A tyrosine stood at the start of a short helix in the target, a DUF192 domain-containing protein from Psychroflexus (the sequence may cover only one domain). Acidic and basic residues surrounded it, and a largely hydrophobic N-terminal helix formed another part of the site. The binder was a three-helix minibinder of 63 residues.

Target: MQKLKILVALNIIGALFSCQTDKNKETDLTQAFSFRKDTLLKFVKDMDTLPFTFEIELAKSDYQKETGLMHRKQMKTNRGMLFIYEDQRKRQTFYMKNTFIPLDLIYLNSELEIVDFNLDTKPLSEDYISSEIPSMFVLELNAGQVNQLTIKKGDQVVLK

Starting binder: MTAEELIAAAREEARRRGVPRQIEEDFLEFLARQLARVPEETDLAVTLKYFGQMLEDVRERMQ

Predicted starting complex, target first:
Amino acid sequence: MQKLKILVALNIIGALFSCQTDKNKETDLTQAFSFRKDTLLKFVKDMDTLPFTFEIELAKSDYQKETGLMHRKQMKTNRGMLFIYEDQRKRQTFYMKNTFIPLDLIYLNSELEIVDFNLDTKPLSEDYISSEIPSMFVLELNAGQVNQLTIKKGDQVVLK
Amino acid sequence: MTAEELIAAAREEARRRGVPRQIEEDFLEFLARQLARVPEETDLAVTLKYFGQMLEDVRERMQ
Repeated sequence: MQKLKILVALNIIGALFSCQTDKNKETDLTQAFSFRKDTLLKFVKDMDTLPFTFEIELAKSDYQKETGLMHRKQMKTNRGMLFIYEDQRKRQTFYMKNTFIPLDLIYLNSELEIVDFNLDTKPLSEDYISSEIPSMFVLELNAGQVNQLTIKKGDQVVLK
Repeated sequence: MTAEELIAAAREEARRRGVPRQIEEDFLEFLARQLARVPEETDLAVTLKYFGQMLEDVRERMQ
């Protein structure tokens, strides 16, 4: 029974994964943690769309959200990650485990309006980072972007 | 199956498929945490779900 269930599980997993042959395992980590452009994002301040465009990687699945920007060595200044949740709740379990890039965390409600921030997070810290304001999205940018762009609570984002 | 047996099976399958070692280690730690939170009878279904999520993410990046 256990061995048969394991064999069935292996067959199902095998059907889900199309393996690419890799000639150099040491370069796999660079490719495996490369940025993926899933969408574009712009900020809206006082009804005006700002001219800057961010390339955004999406974290939708539980696995993607757990991984986040872990192991990334750097991120271009016009890039970020958007965490997408299915409910508007307090976000209380973010941390910087295995995360080398200092980040600004921007919390968004279901209408893509900015409701809270946690700025300049400490690399590699396993302390939880939280917001007491319910949110449905969390946007991670390089630390300093919120101040440089003068982004404030009440500003919005639009996805393209 | 015990959580230990499932984690061992997931490790073997990740290695057989050439999943990068750092991704394997992160995933197995994540899987162990999830299995500790769920009823034992759901362990297989939870393992398949998250292993599939990990493989899909790897596939999207390794193209």

All structures and binding changes here were computed by a model, and none was measured. Each candidate was made from the incumbent, the best design so far, and compared with it.

## Candidate 1

With R61->L and Q63->L, the binder's predicted affinity fell sharply. Binder R61 had formed a salt bridge with target E57 and a hydrogen bond to the target's S34 backbone, while binder Q63 only grazed target Q31. Leucine could supply neither polar bond, a plausible cause, although the model found no reliable pose.

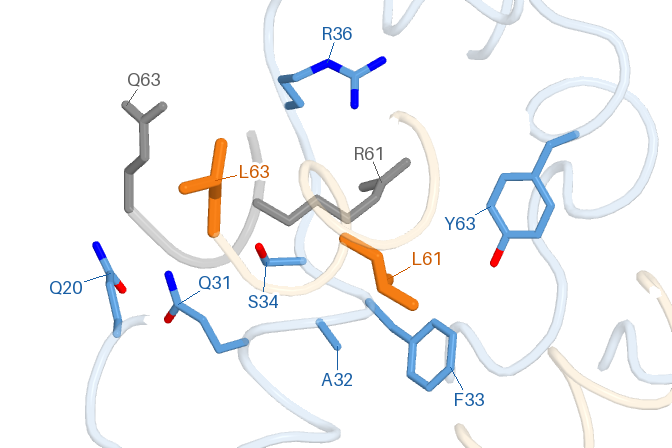
R61->L and Q63->L overlaid on the earlier pose near target Q31, S34 and R36, with old side chains gray, new ones orange and target residues blue. These views use one predicted model apiece and draw its polar contacts as dashes; the text follows the consensus of the predictions, so the two can differ.

## Candidate 2

L55->R with R61->I greatly lowered predicted affinity and left the pose uncertain. In helix 3, a charge replaced the leucine lying against target F17, and position 61 again lost its polar bonds. Either change could have been responsible.

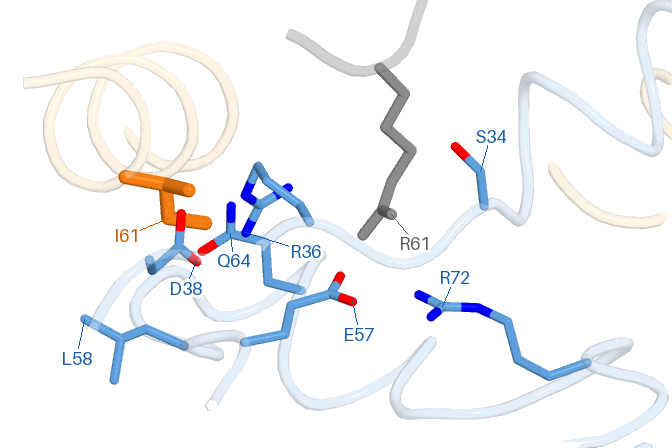
R61->I overlaid on the earlier pose near target S34, R36 and E57.

## Candidate 3

Q22->M was predicted to be detrimental to binding. Methionine in helix 2 lay against target F33 and H71, as glutamine had. Elsewhere, binder F30 lost target D62 and binder M62 lost target A32, so the greasier side chain may have shifted the fit without finding new partners.

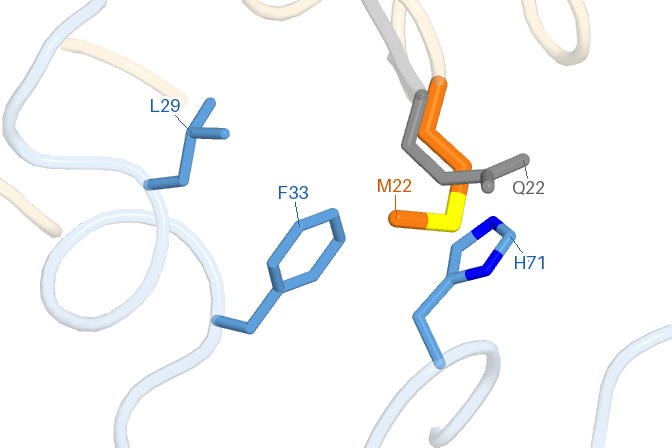
Q22->M beside target L29, F33 and H71.

## Candidate 4

The E5->H, P20->L variant's computed affinity dropped steeply, and it had no dependable pose. Binder E5 had no stable partner, and P20 only brushed target L29 and A32. Those contacts explained little, though proline may have shaped the loop before helix 2.

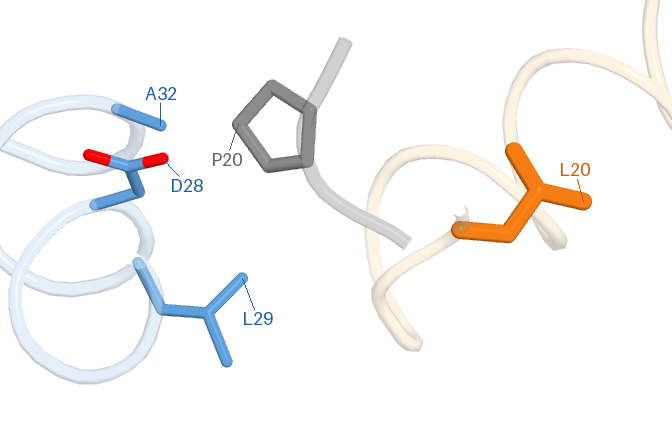
P20->L overlaid on the earlier pose near target D28, L29 and A32.

## Candidate 5

Relative to the incumbent, E5->L with M62->W left expected affinity far lower. Binder M62 had rested on target Q31 and A32, while E5 lacked a steady contact. A rigid indole may not have fitted where flexible methionine did, but no convincing pose emerged to show this.

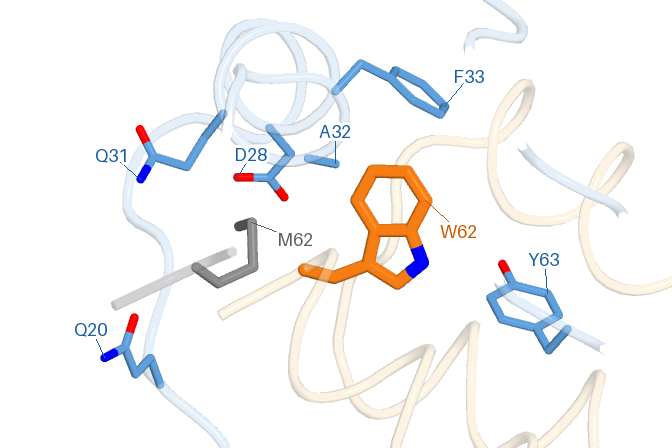
M62->W overlaid on the earlier pose near target Q31, A32 and F33.

## Candidate 6

E29->L was predicted to be very harmful to binding. It removed the salt bridge from helix 2 to target K97, and the model could no longer place the binder reliably. The acid may also have offset repulsion between that lysine and binder R33.

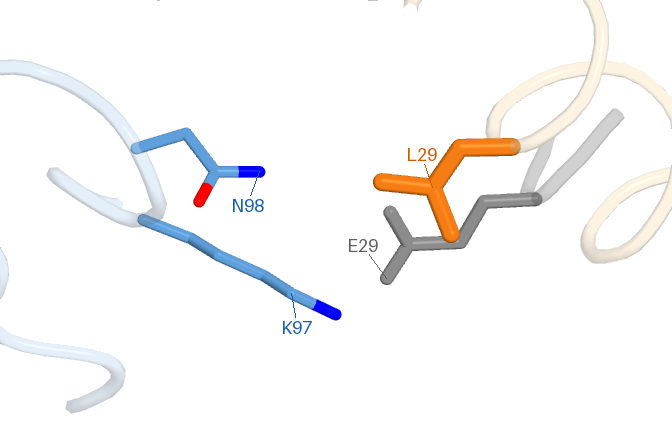
E29->L near target K97 and N98.

## Candidate 7

Modelled affinity decreased greatly with E29->W and R61->Y, and the pose was unresolved. Neutral aromatics could not replace the salt bridges to target K97 and E57. This agreed with the earlier losses at both positions without separating their effects.

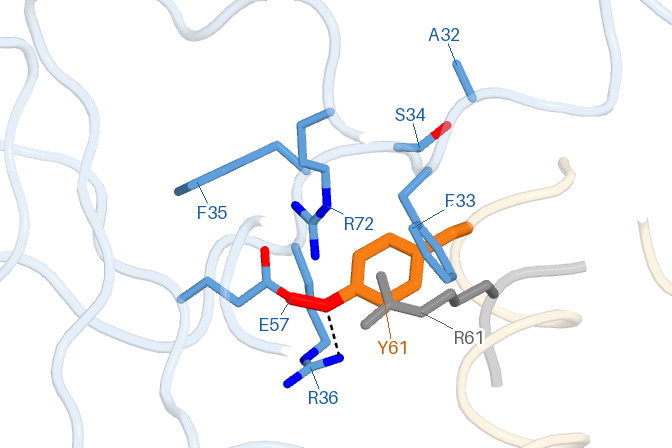
R61->Y near target S34, R36 and E57.

## Candidate 8

F51->L with Q53->S lowered predicted affinity by a wide margin, leaving no trustworthy pose. In helix 3, F51 had just reached target I13, while Q53 lay on target S61 and Y63 and hydrogen-bonded to the tyrosine's backbone. Serine was perhaps too short, though losing phenylalanine could also have loosened the binder's core.

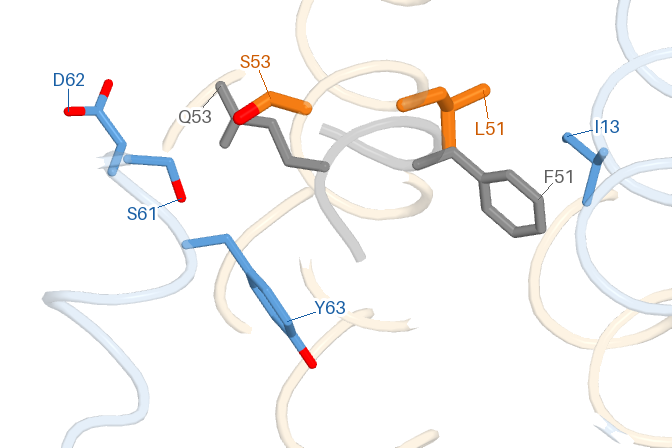
Q53->S and F51->L near target I13, S61, D62 and Y63.

## Candidate 9

A14->I was predicted to benefit binding. Neither residue at this helix 1 position held a steady target contact, but binder R59 newly reached target C19. The effect was presumably indirect, perhaps through packing between the binder's helices. I14 was carried forward.

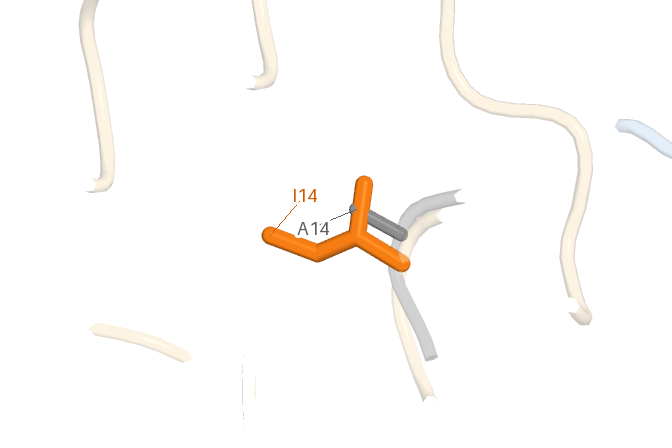
A14->I, with no target residue close enough to draw.

## Candidate 10

The G52->W variant's predicted affinity was much reduced, with no credible pose. This helix 3 glycine had sat just within reach of target I13 and F17. Having no side chain, it probably allowed a close approach that tryptophan blocked.

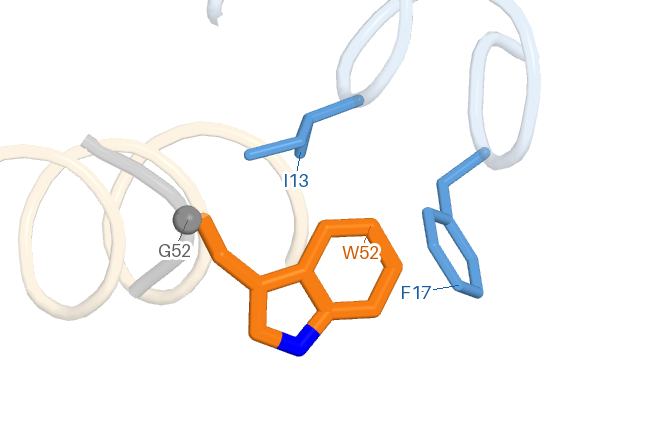
G52->W beside target I13 and F17.

## Candidate 11

G52->F with M54->I left computed affinity far below the incumbent's and the pose in doubt. Another ring at position 52 fitted the idea of crowding against target I13 and F17. However, binder M54 had lain on target Y63, and branched isoleucine may have disturbed that too.

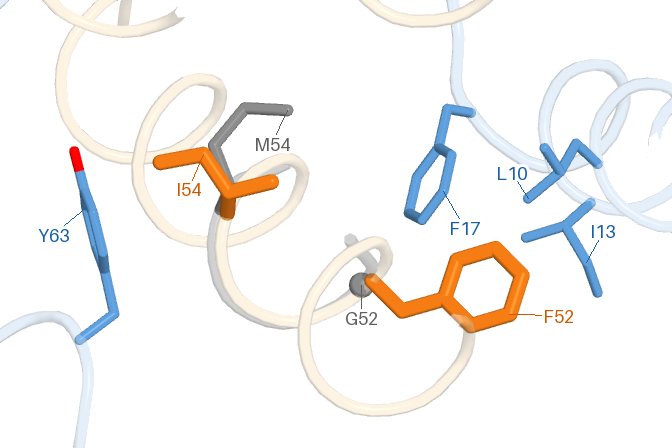
G52->F and M54->I near target I13, F17 and Y63.

## Candidate 12

R17->T with I23->V was predicted to favor binding. Binder R17 had hydrogen-bonded to target N11, C19 and T21. Threonine gave up those bonds, kept its contact with target G14 and added target F17, while V23 stayed on target F33.

Binder V19 also met target F17, binder L55 reached target I13, and binder E5 paired with target K3, although binder E56, R59 and M62 lost contacts. Smaller side chains may have let the target's N-terminal helix settle more snugly. Both changes were kept, with their separate shares unknown.

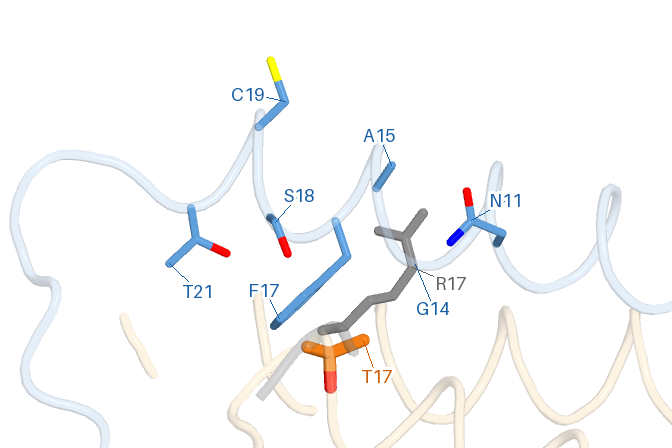
R17->T near target N11, G14, F17, C19 and T21.

## Candidate 13

With P20->E and R59->S, expected affinity fell heavily and no reliable pose remained. Binder P20 had rested on target T27 and L29, while binder R59 lay along target F17 and hydrogen-bonded to target Q20. A charge likely suited the leucine poorly, and serine lacked arginine's reach.

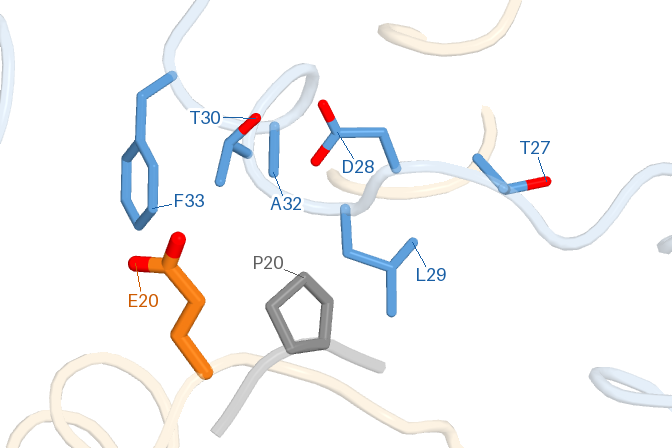
P20->E near target T27, L29 and A32.

## Candidate 14

L55->A raised predicted affinity over the incumbent. Leucine had touched target I13 and F17, and alanine kept only F17. Binder M62 regained target A32, while binder P20 lost target T27. A small side chain may have eased the fit of helix 3, consistent with the earlier loss involving arginine here. A55 joined the incumbent.

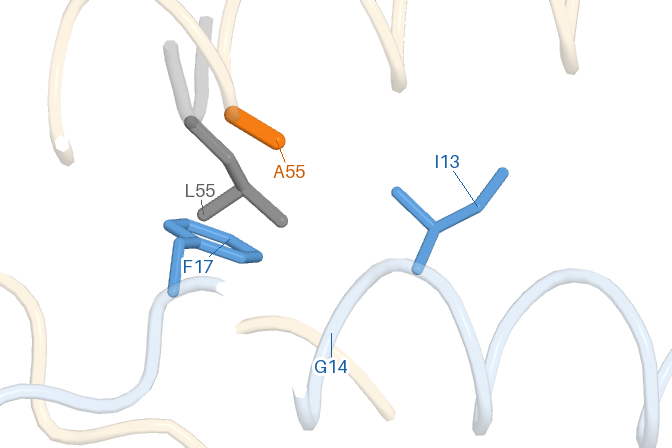
L55->A beside target I13, G14 and F17.

## Candidate 15

P39->R was predicted to be strongly detrimental. Neither residue in this binder loop touched the target steadily, so contacts did not explain the result. Proline may have helped set the turn between helices 2 and 3.

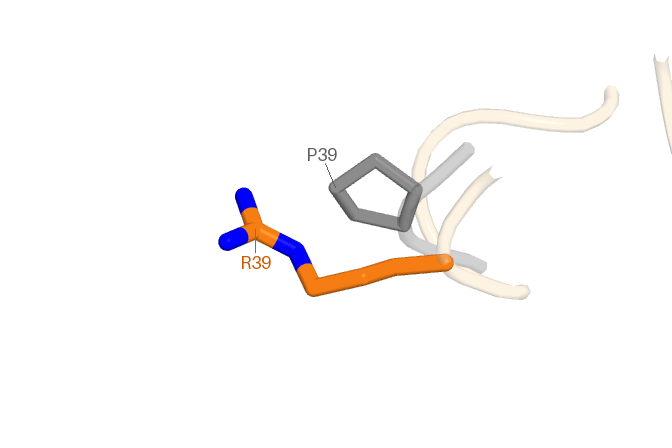
P39->R, with no target residue close enough to draw.

## Candidate 16

The F30->L, K49->R variant's modelled affinity decreased sharply, and its pose was unsettled. Binder F30 had spread across target D62, Y63 and E66, whereas binder K49 scarcely met target D62. Losing the ring seemed the likelier cause, though the changes were not separated.

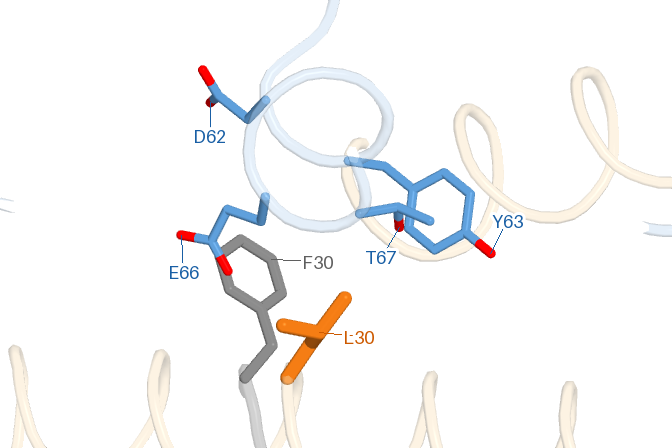
F30->L near target D62, Y63 and E66.

## Candidate 17

D26->N with Q53->E lifted predicted affinity above the incumbent's. Binder D26 had hydrogen-bonded to target H71. Asparagine, which can donate as well as accept, kept that bond, added bonds to target Y63 and T67, and touched target F33.

Binder E53 retained the bond to the target's Y63 backbone and added one to the target's D62 backbone, despite approaching that residue's like charge. A new salt bridge from binder K49 to target D62 may have compensated. Binder L6 also gained target I6, while binder M62 lost target A32. Both changes were carried forward, and neither could be credited alone.

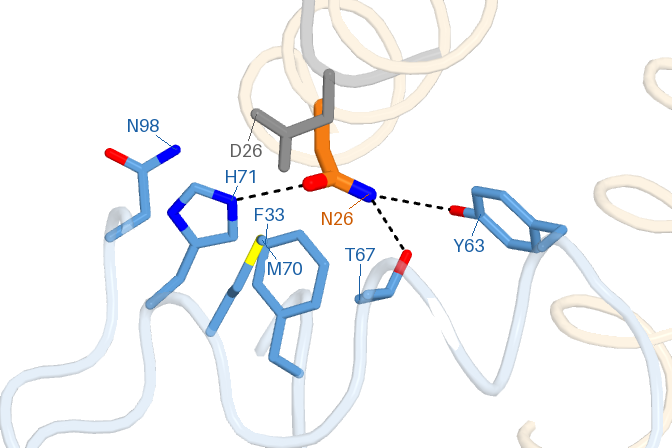
D26->N among target F33, Y63, T67 and H71.

## Candidate 18

P20->D with L44->E was predicted to harm binding severely, and gave no dependable pose. Binder P20 had lain on target L29 and A32, and binder L44 on target I6. Both changes put acids against nonpolar surfaces, where shedding water would probably have been costly.

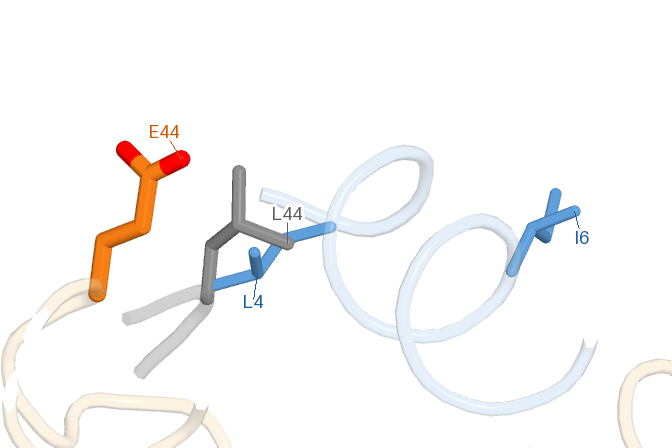
L44->E near target L4 and I6.

## Candidate 19

Predicted affinity decreased greatly with F30->R. Arginine formed a salt bridge with target E66 but gave up the ring's packing on target D62, Y63 and E66, and contacts along the target's N-terminal helix rearranged. Even beside two acids, a broad aromatic face appeared more useful than a complementary charge.

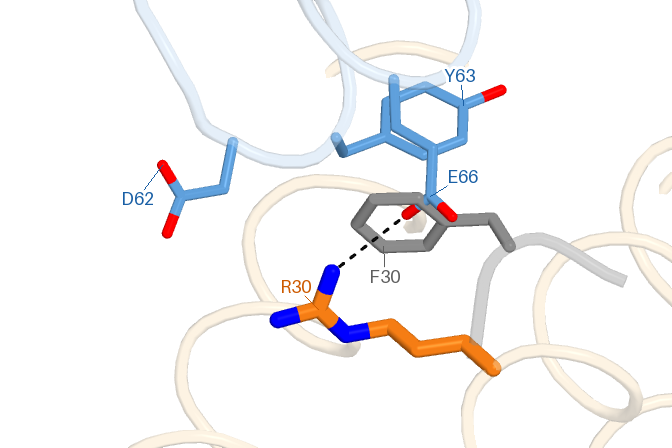
F30->R beside target D62, Y63 and E66.

## What the predictions favored

The best design was candidate 17, carrying A14->I, R17->T, I23->V, D26->N, Q53->E and L55->A. Its interface was modelled with confidence, and it was predicted to bind far better than the start.

Final binder: MTAEELIAAAREEIRRTGVPRQVEENFLEFLARQLARVPEETDLAVTLKYFGEMAEDVRERMQ

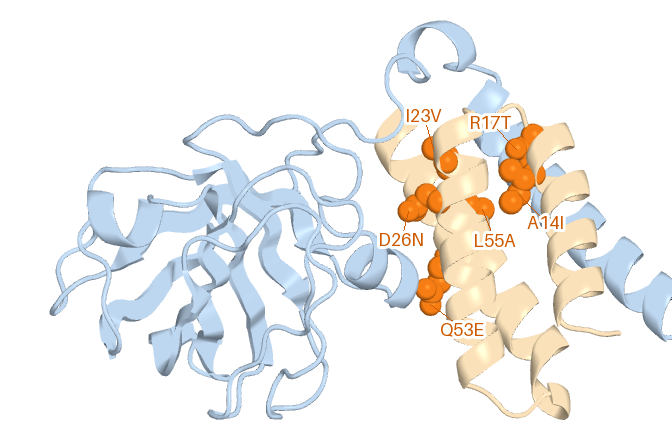
The final complex, with the target pale blue, the binder pale orange and side chains that differ from the start as orange spheres.

Around target Y63, the predictions favored an aromatic at binder position 30, with F27 and M54 packing alongside. Hydrogen-bonding side chains at binder positions 26 and 53, asparagine and glutamate as a pair, suited the nearby polar groups and backbone.

At the charged rim, they favored an acid at binder position 29 for target K97. Arginine at binder position 61, facing target E57 and S34, also seemed worth keeping, though it was only replaced alongside other changes. Binder D57 and E60 paired with target R36 but were never varied.

Along the target's N-terminal helix, the predictions favored small residues near target F17, namely binder G52, A55 and T17 (the last tested only with V23), and a nonpolar binder L44 against target I6. Away from direct contact, they preferred I14 and P39 in the binder. They argued against bulk at position 52, charges on nonpolar patches, trading salt bridges for hydrophobic side chains, and replacing the binder's loop prolines.